# A nanobody against a Sphingomonadaceae ECF-type sigma factor

The starting design was a nanobody seated against a mostly helical surface of an ECF-type sigma factor from Sphingomonadaceae. Every structure and outcome here reflects a computed view of the interface, and none was measured.

Target sequence: MNDSHDPALLERLEDALLRLPRIQRDIFLAVRLDALSYGEIAERTGLTKRQVERLFAKALGNFSRNLRDPLRQRWRRWLR

Starting nanobody: QVQLQESGGGLVQAGGSLRLSCAASGSIFSIYAMGWYRQAPGKEREFVAAIYSDGSTLYRDSVKGRFTISRDNAKNTVYLQMNSLKPEDTAVYYCAATLENFFTGKYYWGQGTQVTVSS

The two are predicted to dock like this:
């Protein structure tokens, strides 16, 4: 994948993120954008590492689902 | 900017209940993520519960099922209903608010309210 400047891809990624519940979006970005480890998040928040892992896994699963079914494609299917 | 004032703390016997309130002053309370943290003597501050602007919640596992966080945007207030209290819940409880990422951002903090659970 060498197309790092694809505007349609960036829009799909943003859509997938914005459709996450705020709590899931926040942990997704903490791990993937800020590159915090589960342990660092646990230390910052006082959550257990296991709780952090479970929350991130849920966020990742929902993010992947949102990528597979983008809002634009759902809108177009509805119109058909 | 938001200023936070907690209330509702006190002394209660094990098995009892308390409801904490946190009144926020500021013009855009409804967009804040709000939370409760607690700190027992000699221990680090720990997360208790959070409620986001979209109504989603997060709880520390040890309080799940016993504590309920809620918010009333019309009153600029967040609540923590604490049921089935245990001596290990004894701590100063702090209200927290952020417009930033809950896990990485900076918080505004209240001054805290003491909760003491006797056995």
């Amino acid at each position: 994948m060498n197309d790092s400047h694809d505007p349609a891809l960036l829009e799909r990624l943003e859509d997938a993120l914005l459709r996450l519940p705020r709590i899931q979006r926040d942990i997704f970005l903490a791990v993937r954008l800020d590159a915090l480890s589960y342990g660092e998040i646990a230390e910052r928040t006082g959550l257990t590492k296991r709780q952090v892992e479970r929350l991130f896994a849920k966020a990742l699963g929902n993010f992947s689902r949102n990528l597979r079914d983008p809002l634009r494609q759902r809108w177009r299917r509805w119109l058909r | 900017q938001v200023q936070l004032q907690e209330s509702g703390g006190g002394l209660v016997q094990a098995g009892g209940s308390l409801r904490l309130s946190c009144a926020a002053s500021g013009s855009i309370f409804s967009i804040y993520a709000m939370g409760w943290y607690r700190q027992a003597p000699g221990k680090e501050r720990e997360f208790v519960a959070a409620i986001y602007s979209d109504g989603s919640t997060l709880y520390r596992d040890s309080v799940k099922g016993r504590f309920t966080i809620s918010r009333d945007n019309a009153k600029n207030t967040v609540y923590l209903q604490m049921n089935s209290l245990k001596p290990e819940d004894t701590a100063v409880y702090y209200c927290a608010a952020t417009l930033e990422n809950f896990f990485t951002g900076k918080y505004y903090w209240g001054q805290g309210t003491q909760v003491t659970v006797s056995s």

Numbering runs sequentially along each chain, without an antibody scheme. Target residues are always identified as such, and all others are the binder's.

CDR3 laid Phe103 against a largely hydrophobic patch formed by target Ile23, Asp26, Ile27, Ile41, Thr45 and Leu55. Beside it, Asn101 and the Phe102 backbone hydrogen-bonded to target Asp26, while Thr104 rested on target Ala30, Asp34 and Leu36. In CDR2, Tyr52, Asp54 and Leu58 gathered around target Arg22 and Ile23. The framework met the stretch from target Thr45 to Arg54.

Each variant was compared with its parent, the best design up to that point.

## 1. Positions 53, 58 and 103

The variant changing serine 53 to tyrosine, leucine 58 to valine and phenylalanine 103 to lysine was predicted to engage the target far less strongly than the parent. No reliable pose emerged. Putting a charge into the hydrophobic patch was a likely cause, though the CDR2 mutations may have contributed.

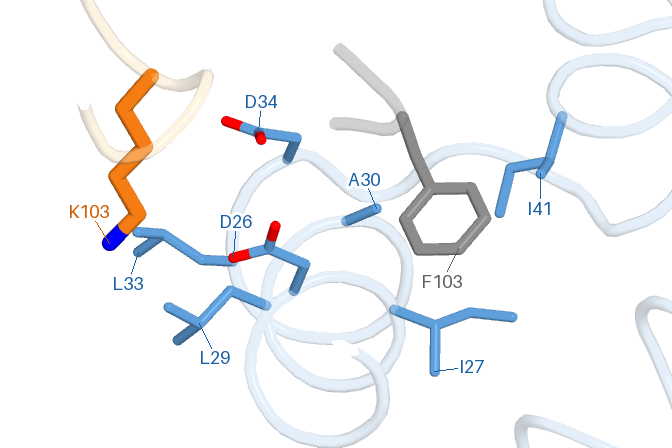
Phenylalanine 103 (gray) to lysine (orange), laid onto the parent's pose, with target residues including Asp26, Ile27 and Ile41 in blue. Dashes in these pictures mark polar contacts in a single prediction; a bond that most other predictions lack is treated as absent in the text.

## 2. Positions 52 and 54

Mutating tyrosine 52 to phenylalanine and aspartate 54 to isoleucine made a much looser predicted partner, with no dependable placement. Both mutations stripped polar groups from beside target Arg22, and isoleucine could not reproduce the aspartate's hydrogen bond to that residue's backbone.

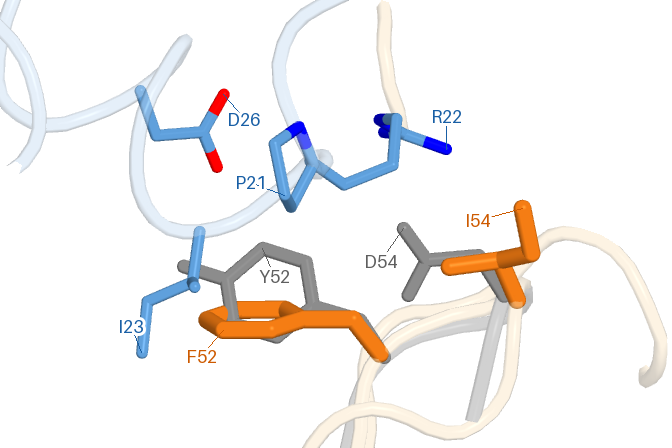
Tyrosine 52 to phenylalanine and aspartate 54 to isoleucine, overlaid on the parent's pose near target Arg22 and Ile23.

## 3. Positions 54 and 104

With aspartate 54 changed to glycine and threonine 104 to serine, the modelled hold was far weaker. The pose became uncertain, perhaps because the shorter side chains withdrew support from target Arg22 and the surface around target Ala30 at once.

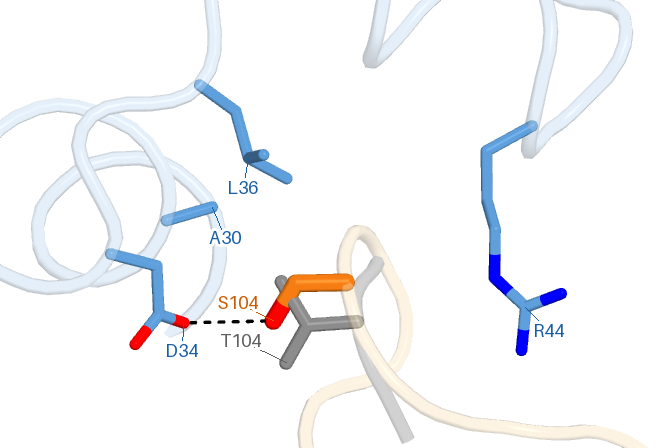
Threonine 104 to serine, beside target Ala30, Asp34 and Leu36.

## 4. Positions 53, 56 and 100

The variant taking serine 53 to aspartate, serine 56 to aspartate and glutamate 100 to glycine was predicted to engage more strongly, and became the parent. Where the serines had only grazed the target, Asp53 formed a salt bridge with target Arg22, and Asp56 bonded to that arginine's backbone and leaned on target Ile23. Gly100 removed an acid near target Asp26, which Tyr32 now contacted. Better charge matching plausibly outweighed the hydrogen bonds lost from Phe47 and Asp54.

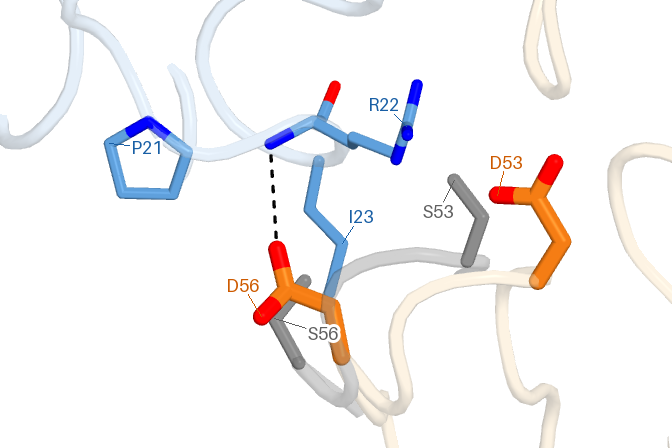
Serines 53 and 56 to aspartate, near target Pro21, Arg22 and Ile23.

## 5. Positions 52, 53 and 103

Changing tyrosine 52 to leucine, aspartate 53 to proline and phenylalanine 103 to tyrosine gave a far looser computed partner that could not be placed reliably. The mutations removed the groups bonding to target Asp26 and Arg22, and presumably pushed a hydroxyl into nonpolar surroundings.

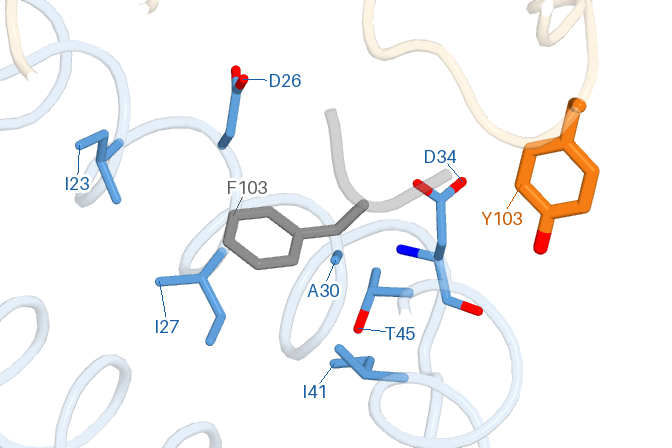
Phenylalanine 103 to tyrosine, overlaid on the parent's pose among target Ile23, Ile27 and Ile41.

## 6. Positions 54, 59 and 103

After mutation of aspartate 54 to tryptophan, tyrosine 59 to histidine and phenylalanine 103 to alanine, the predicted hold was much weaker. No convincing pose remained. Tryptophan could not keep the parent's salt bridge from Asp54 to target Arg22, and alanine probably left the hydrophobic patch uncovered.

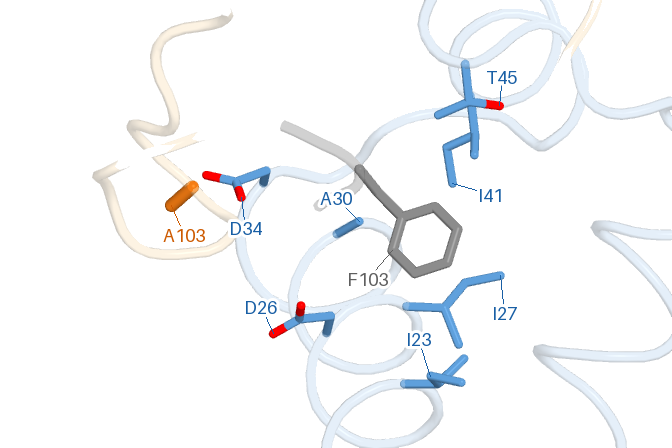
Phenylalanine 103 to alanine, set on the parent's pose near target Ile23, Ile27 and Ile41.

## 7. Positions 103 and 104

The variant converting phenylalanine 103 to glycine and threonine 104 to tyrosine was expected to engage far less strongly. Its position on the target was unresolved. An aromatic ring next door apparently could not replace the one removed from the patch.

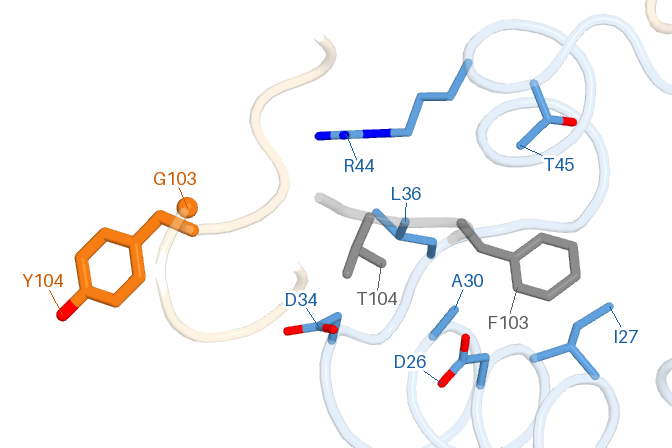
Phenylalanine 103 to glycine and threonine 104 to tyrosine, laid onto the parent's pose by target Ile27, Asp34 and Arg44.

## 8. Positions 33 and 99

Mutating alanine 33 to valine and leucine 99 to arginine made a tighter predicted partner, and both were carried forward. Neither old residue had a steady contact, and of the new ones only Val33 brushed target Arg22, so the benefit may have been indirect. The Gly100 backbone gained a hydrogen bond to target Arg22 and Phe102 settled against target Thr45, while Tyr32 let go.

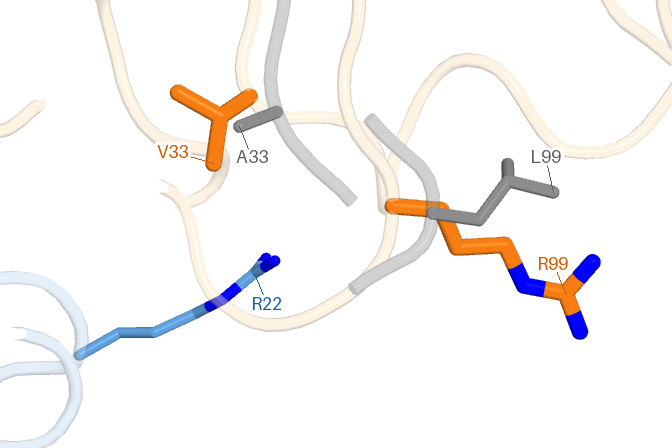
Alanine 33 to valine and leucine 99 to arginine, with target Arg22.

## 9. Positions 28 and 104

With isoleucine 28 changed to threonine and threonine 104 to isoleucine, the modelled hold was far stronger, and this became the parent. Position 28 made no lasting contact either way. Whereas Thr104 had rested on target Ala30, Ile104 lay against target Asp34 and bonded through its backbone to target Arg44. Tyr37 gained packing against target Thr45, and the Arg99 backbone reached target Arg22. The larger side chain at 104 may have seated CDR3 better, although it was not tested alone.

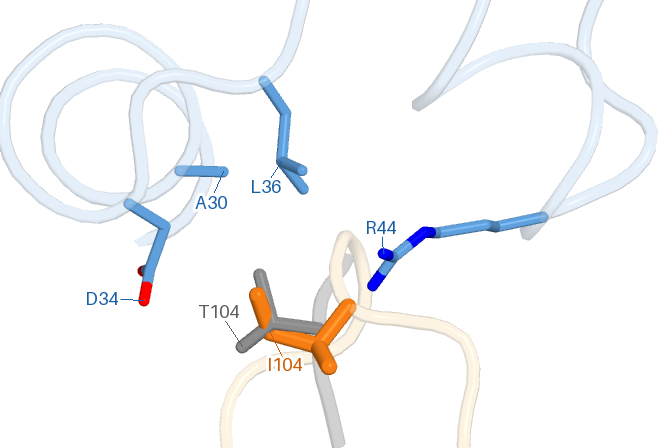
Threonine 104 to isoleucine, beside target Ala30, Asp34 and Arg44.

## 10. Positions 56, 102 and 104

The variant changing aspartate 56 to methionine, phenylalanine 102 to asparagine and isoleucine 104 to asparagine was predicted to engage far less strongly. It lacked a trustworthy pose. Small polar residues flanking Phe103 probably sacrificed the packing against target Thr45 and Asp34.

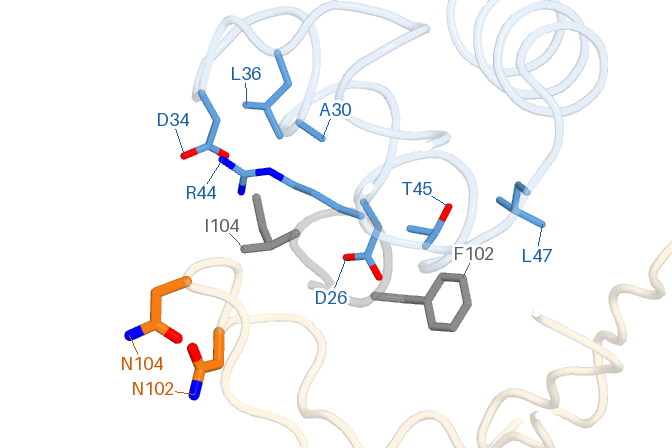
Phenylalanine 102 and isoleucine 104 to asparagine, overlaid on the parent's pose near target Asp34, Arg44 and Thr45.

## 11. Positions 100 and 101

Changing glycine 100 to glutamate and asparagine 101 to leucine produced a much looser computed partner. Position 100 traded its backbone bond to target Arg22 for contact with target Asp26, suggesting repulsion between the acids. Leu101 bonded to that aspartate through its own backbone, but lacked asparagine's hydrogen-bonding side chain.

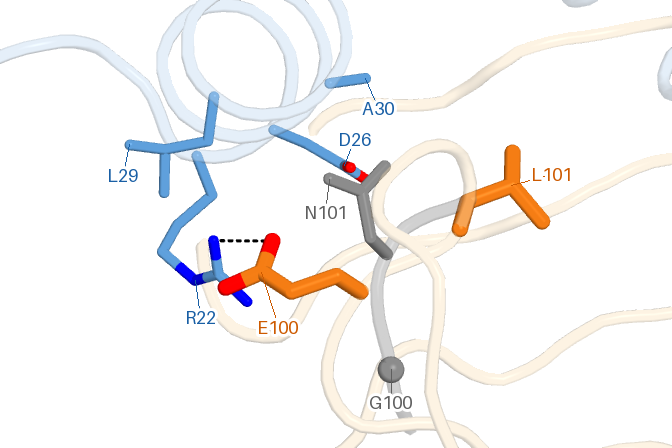
Glycine 100 to glutamate and asparagine 101 to leucine, near target Arg22 and Asp26.

## 12. Positions 59, 102 and 103

With tyrosine 59 mutated to phenylalanine and phenylalanines 102 and 103 to leucine, the predicted hold was far weaker. Leu103 kept target Ile27 and Ile41 but no longer reached target Ile23, Leu47 or Leu55, so hydrophobicity alone seemed insufficient. Position 102 also left target Thr45, and position 59 lost its backbone bond to target Gln51.

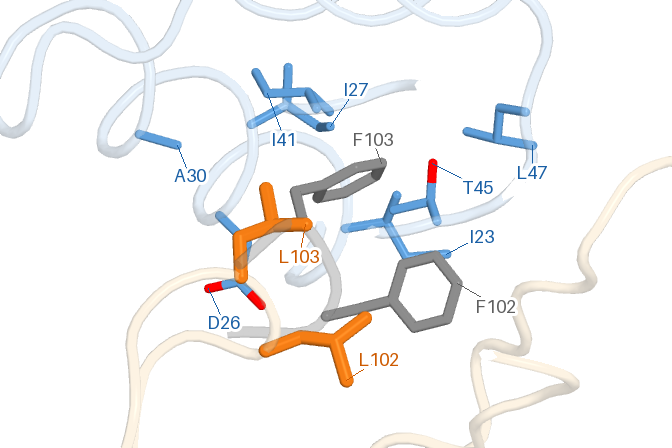
Phenylalanines 102 and 103 to leucine, among target Ile23, Ile27, Ile41 and Leu47.

## 13. Positions 99 and 103

The variant taking arginine 99 to glutamine and phenylalanine 103 to valine engaged far less strongly in the prediction. Gln99 lost the backbone bond to target Arg22. Valine still touched target Ile41 but appeared too short to span the patch, giving up target Ile23, Ile27, Leu47 and Leu55.

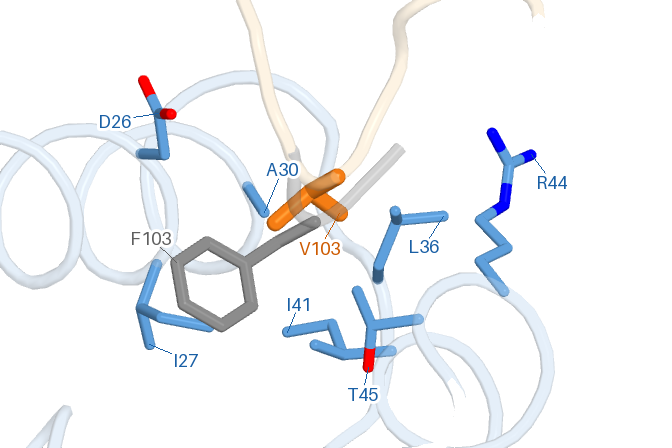
Phenylalanine 103 to valine, near target Ile27, Ala30 and Ile41.

## 14. Positions 104 and 107

Mutating isoleucine 104 to threonine and tyrosine 107 to alanine made a looser predicted partner. Thr104 retained the isoleucine's contacts and Tyr107 had only skimmed the target, so the local changes explained little. The cost may have lain elsewhere, as Tyr37 released target Thr45 and Ile31 lost its backbone bond to target Arg22.

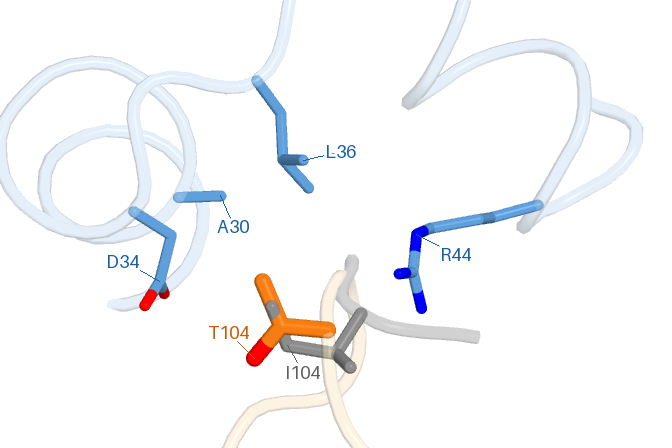
Isoleucine 104 to threonine, beside target Ala30, Asp34 and Arg44.

## 15. Positions 53, 58 and 104

After changing aspartate 53 to tyrosine, leucine 58 to phenylalanine and isoleucine 104 to tyrosine, the computed hold was much weaker. Phe58 added contact with target Leu47, and Tyr104 hydrogen-bonded to target Asp34. Those gains apparently could not repay the loss of the salt bridge to target Arg22 and the backbone bond to target Arg44.

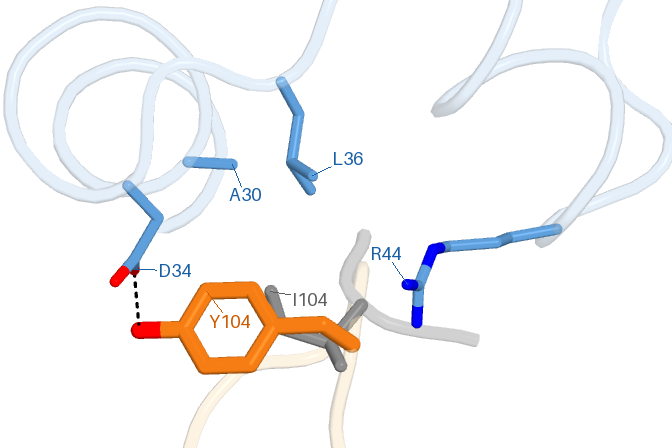
Isoleucine 104 to tyrosine, near target Ala30, Asp34 and Leu36.

## 16. Positions 54 and 103

The variant converting aspartate 54 to asparagine and phenylalanine 103 to leucine was predicted to engage far less strongly. Position 54 was marginal both before and after, which made leucine the likelier cause. It again shifted toward target Ala30 and away from target Ile23, Leu47 and Leu55.

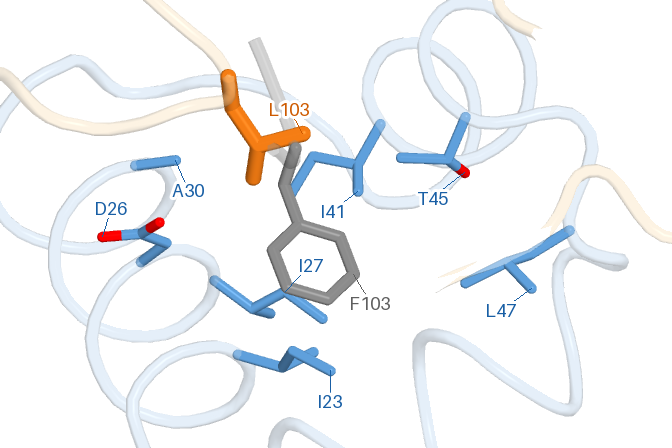
Phenylalanine 103 to leucine, among target Ile23, Ala30 and Leu47.

## 17. Positions 100 and 104

Changing glycine 100 to tyrosine and isoleucine 104 to glutamine left predicted binding about the same, and the parent was retained. Both backbone bonds, to target Arg22 and Arg44, survived. Gln104 replaced packing against target Asp34 with a hydrogen bond, suggesting that this position need not be hydrophobic.

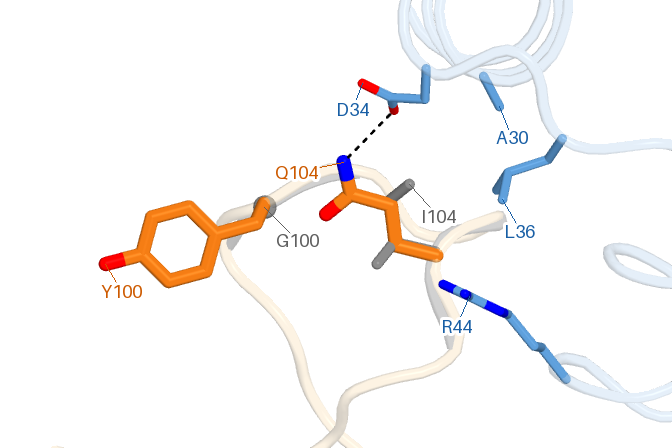
Glycine 100 to tyrosine and isoleucine 104 to glutamine, with target Asp34 and Arg44.

## 18. Positions 102 and 107

With phenylalanine 102 mutated to valine and tyrosine 107 to histidine, the modelled hold was weaker. Val102 kept the backbone bond to target Asp26, but positions 102, 107 and 37 all lost touch with target Thr45. The larger rings may have supported that side of the interface.

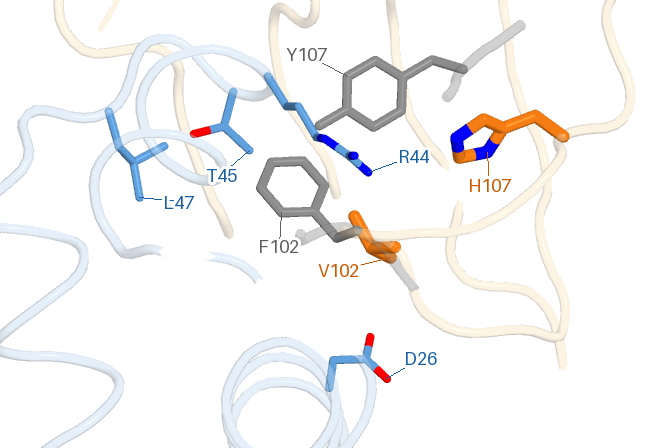
Phenylalanine 102 to valine and tyrosine 107 to histidine, near target Asp26, Arg44 and Thr45.

## 19. Positions 31 and 104

The variant changing isoleucine 31 to leucine and isoleucine 104 to threonine was expected to engage far less strongly. Leu31 preserved the backbone bond to target Arg22, whereas Thr104 retreated from target Asp34 and Arg44 to target Ala30. That pointed toward position 104, though threonine had kept those contacts in variant 14, so context probably mattered.

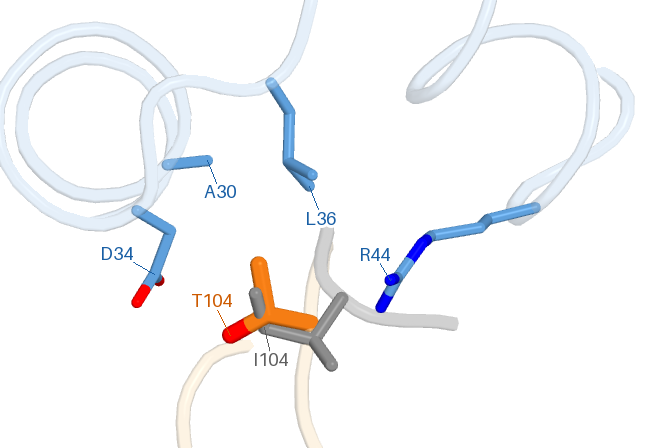
Isoleucine 104 to threonine, with target Ala30, Asp34, Leu36 and Arg44.

## What the target favored

The best design was variant 9, predicted to bind far better than the start and modelled with a confident interface. It combined Asp53, Asp56 and Gly100 from variant 4, Val33 and Arg99 from variant 8, and its own Thr28 and Ile104.

Final sequence: QVQLQESGGGLVQAGGSLRLSCAASGSTFSIYVMGWYRQAPGKEREFVAAIYDDGDTLYRDSVKGRFTISRDNAKNTVYLQMNSLKPEDTAVYYCAATRGNFFIGKYYWGQGTQVTVSS

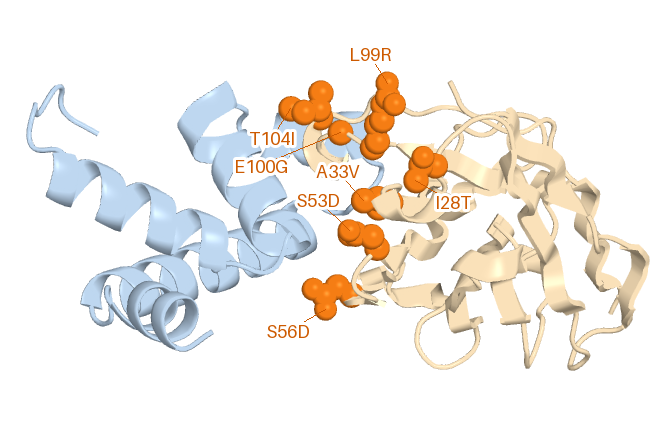
The final complex, with the target pale blue, the binder pale orange and side chains that differ from the start as orange spheres.

The predictions most consistently favored phenylalanine at 103, spanning target Ile23, Ile27, Ile41, Leu47 and Leu55. Every variant replacing it fared far worse, although mutations always came in groups, so individual preferences remain inferences. Around it, the better designs kept Asn101 bonded to target Asp26, and aromatic Phe102 and Tyr37 against target Thr45. Position 104 suited isoleucine, or apparently glutamine, meeting target Asp34 while its backbone bonded to target Arg44.

Near target Arg22, the predictions favored an acidic CDR2, with Asp53 forming the salt bridge and Tyr52, Asp56 and Leu58 covering target Ile23. Positions 31, 99 and 100 held that arginine through their backbones, and 100 accepted either glycine or tyrosine.

They disfavored a smaller or more polar residue at 103, small polar residues flanking it, an acid at 100 beside target Asp26, and added bulk in CDR2 at the expense of its charge pairing with target Arg22.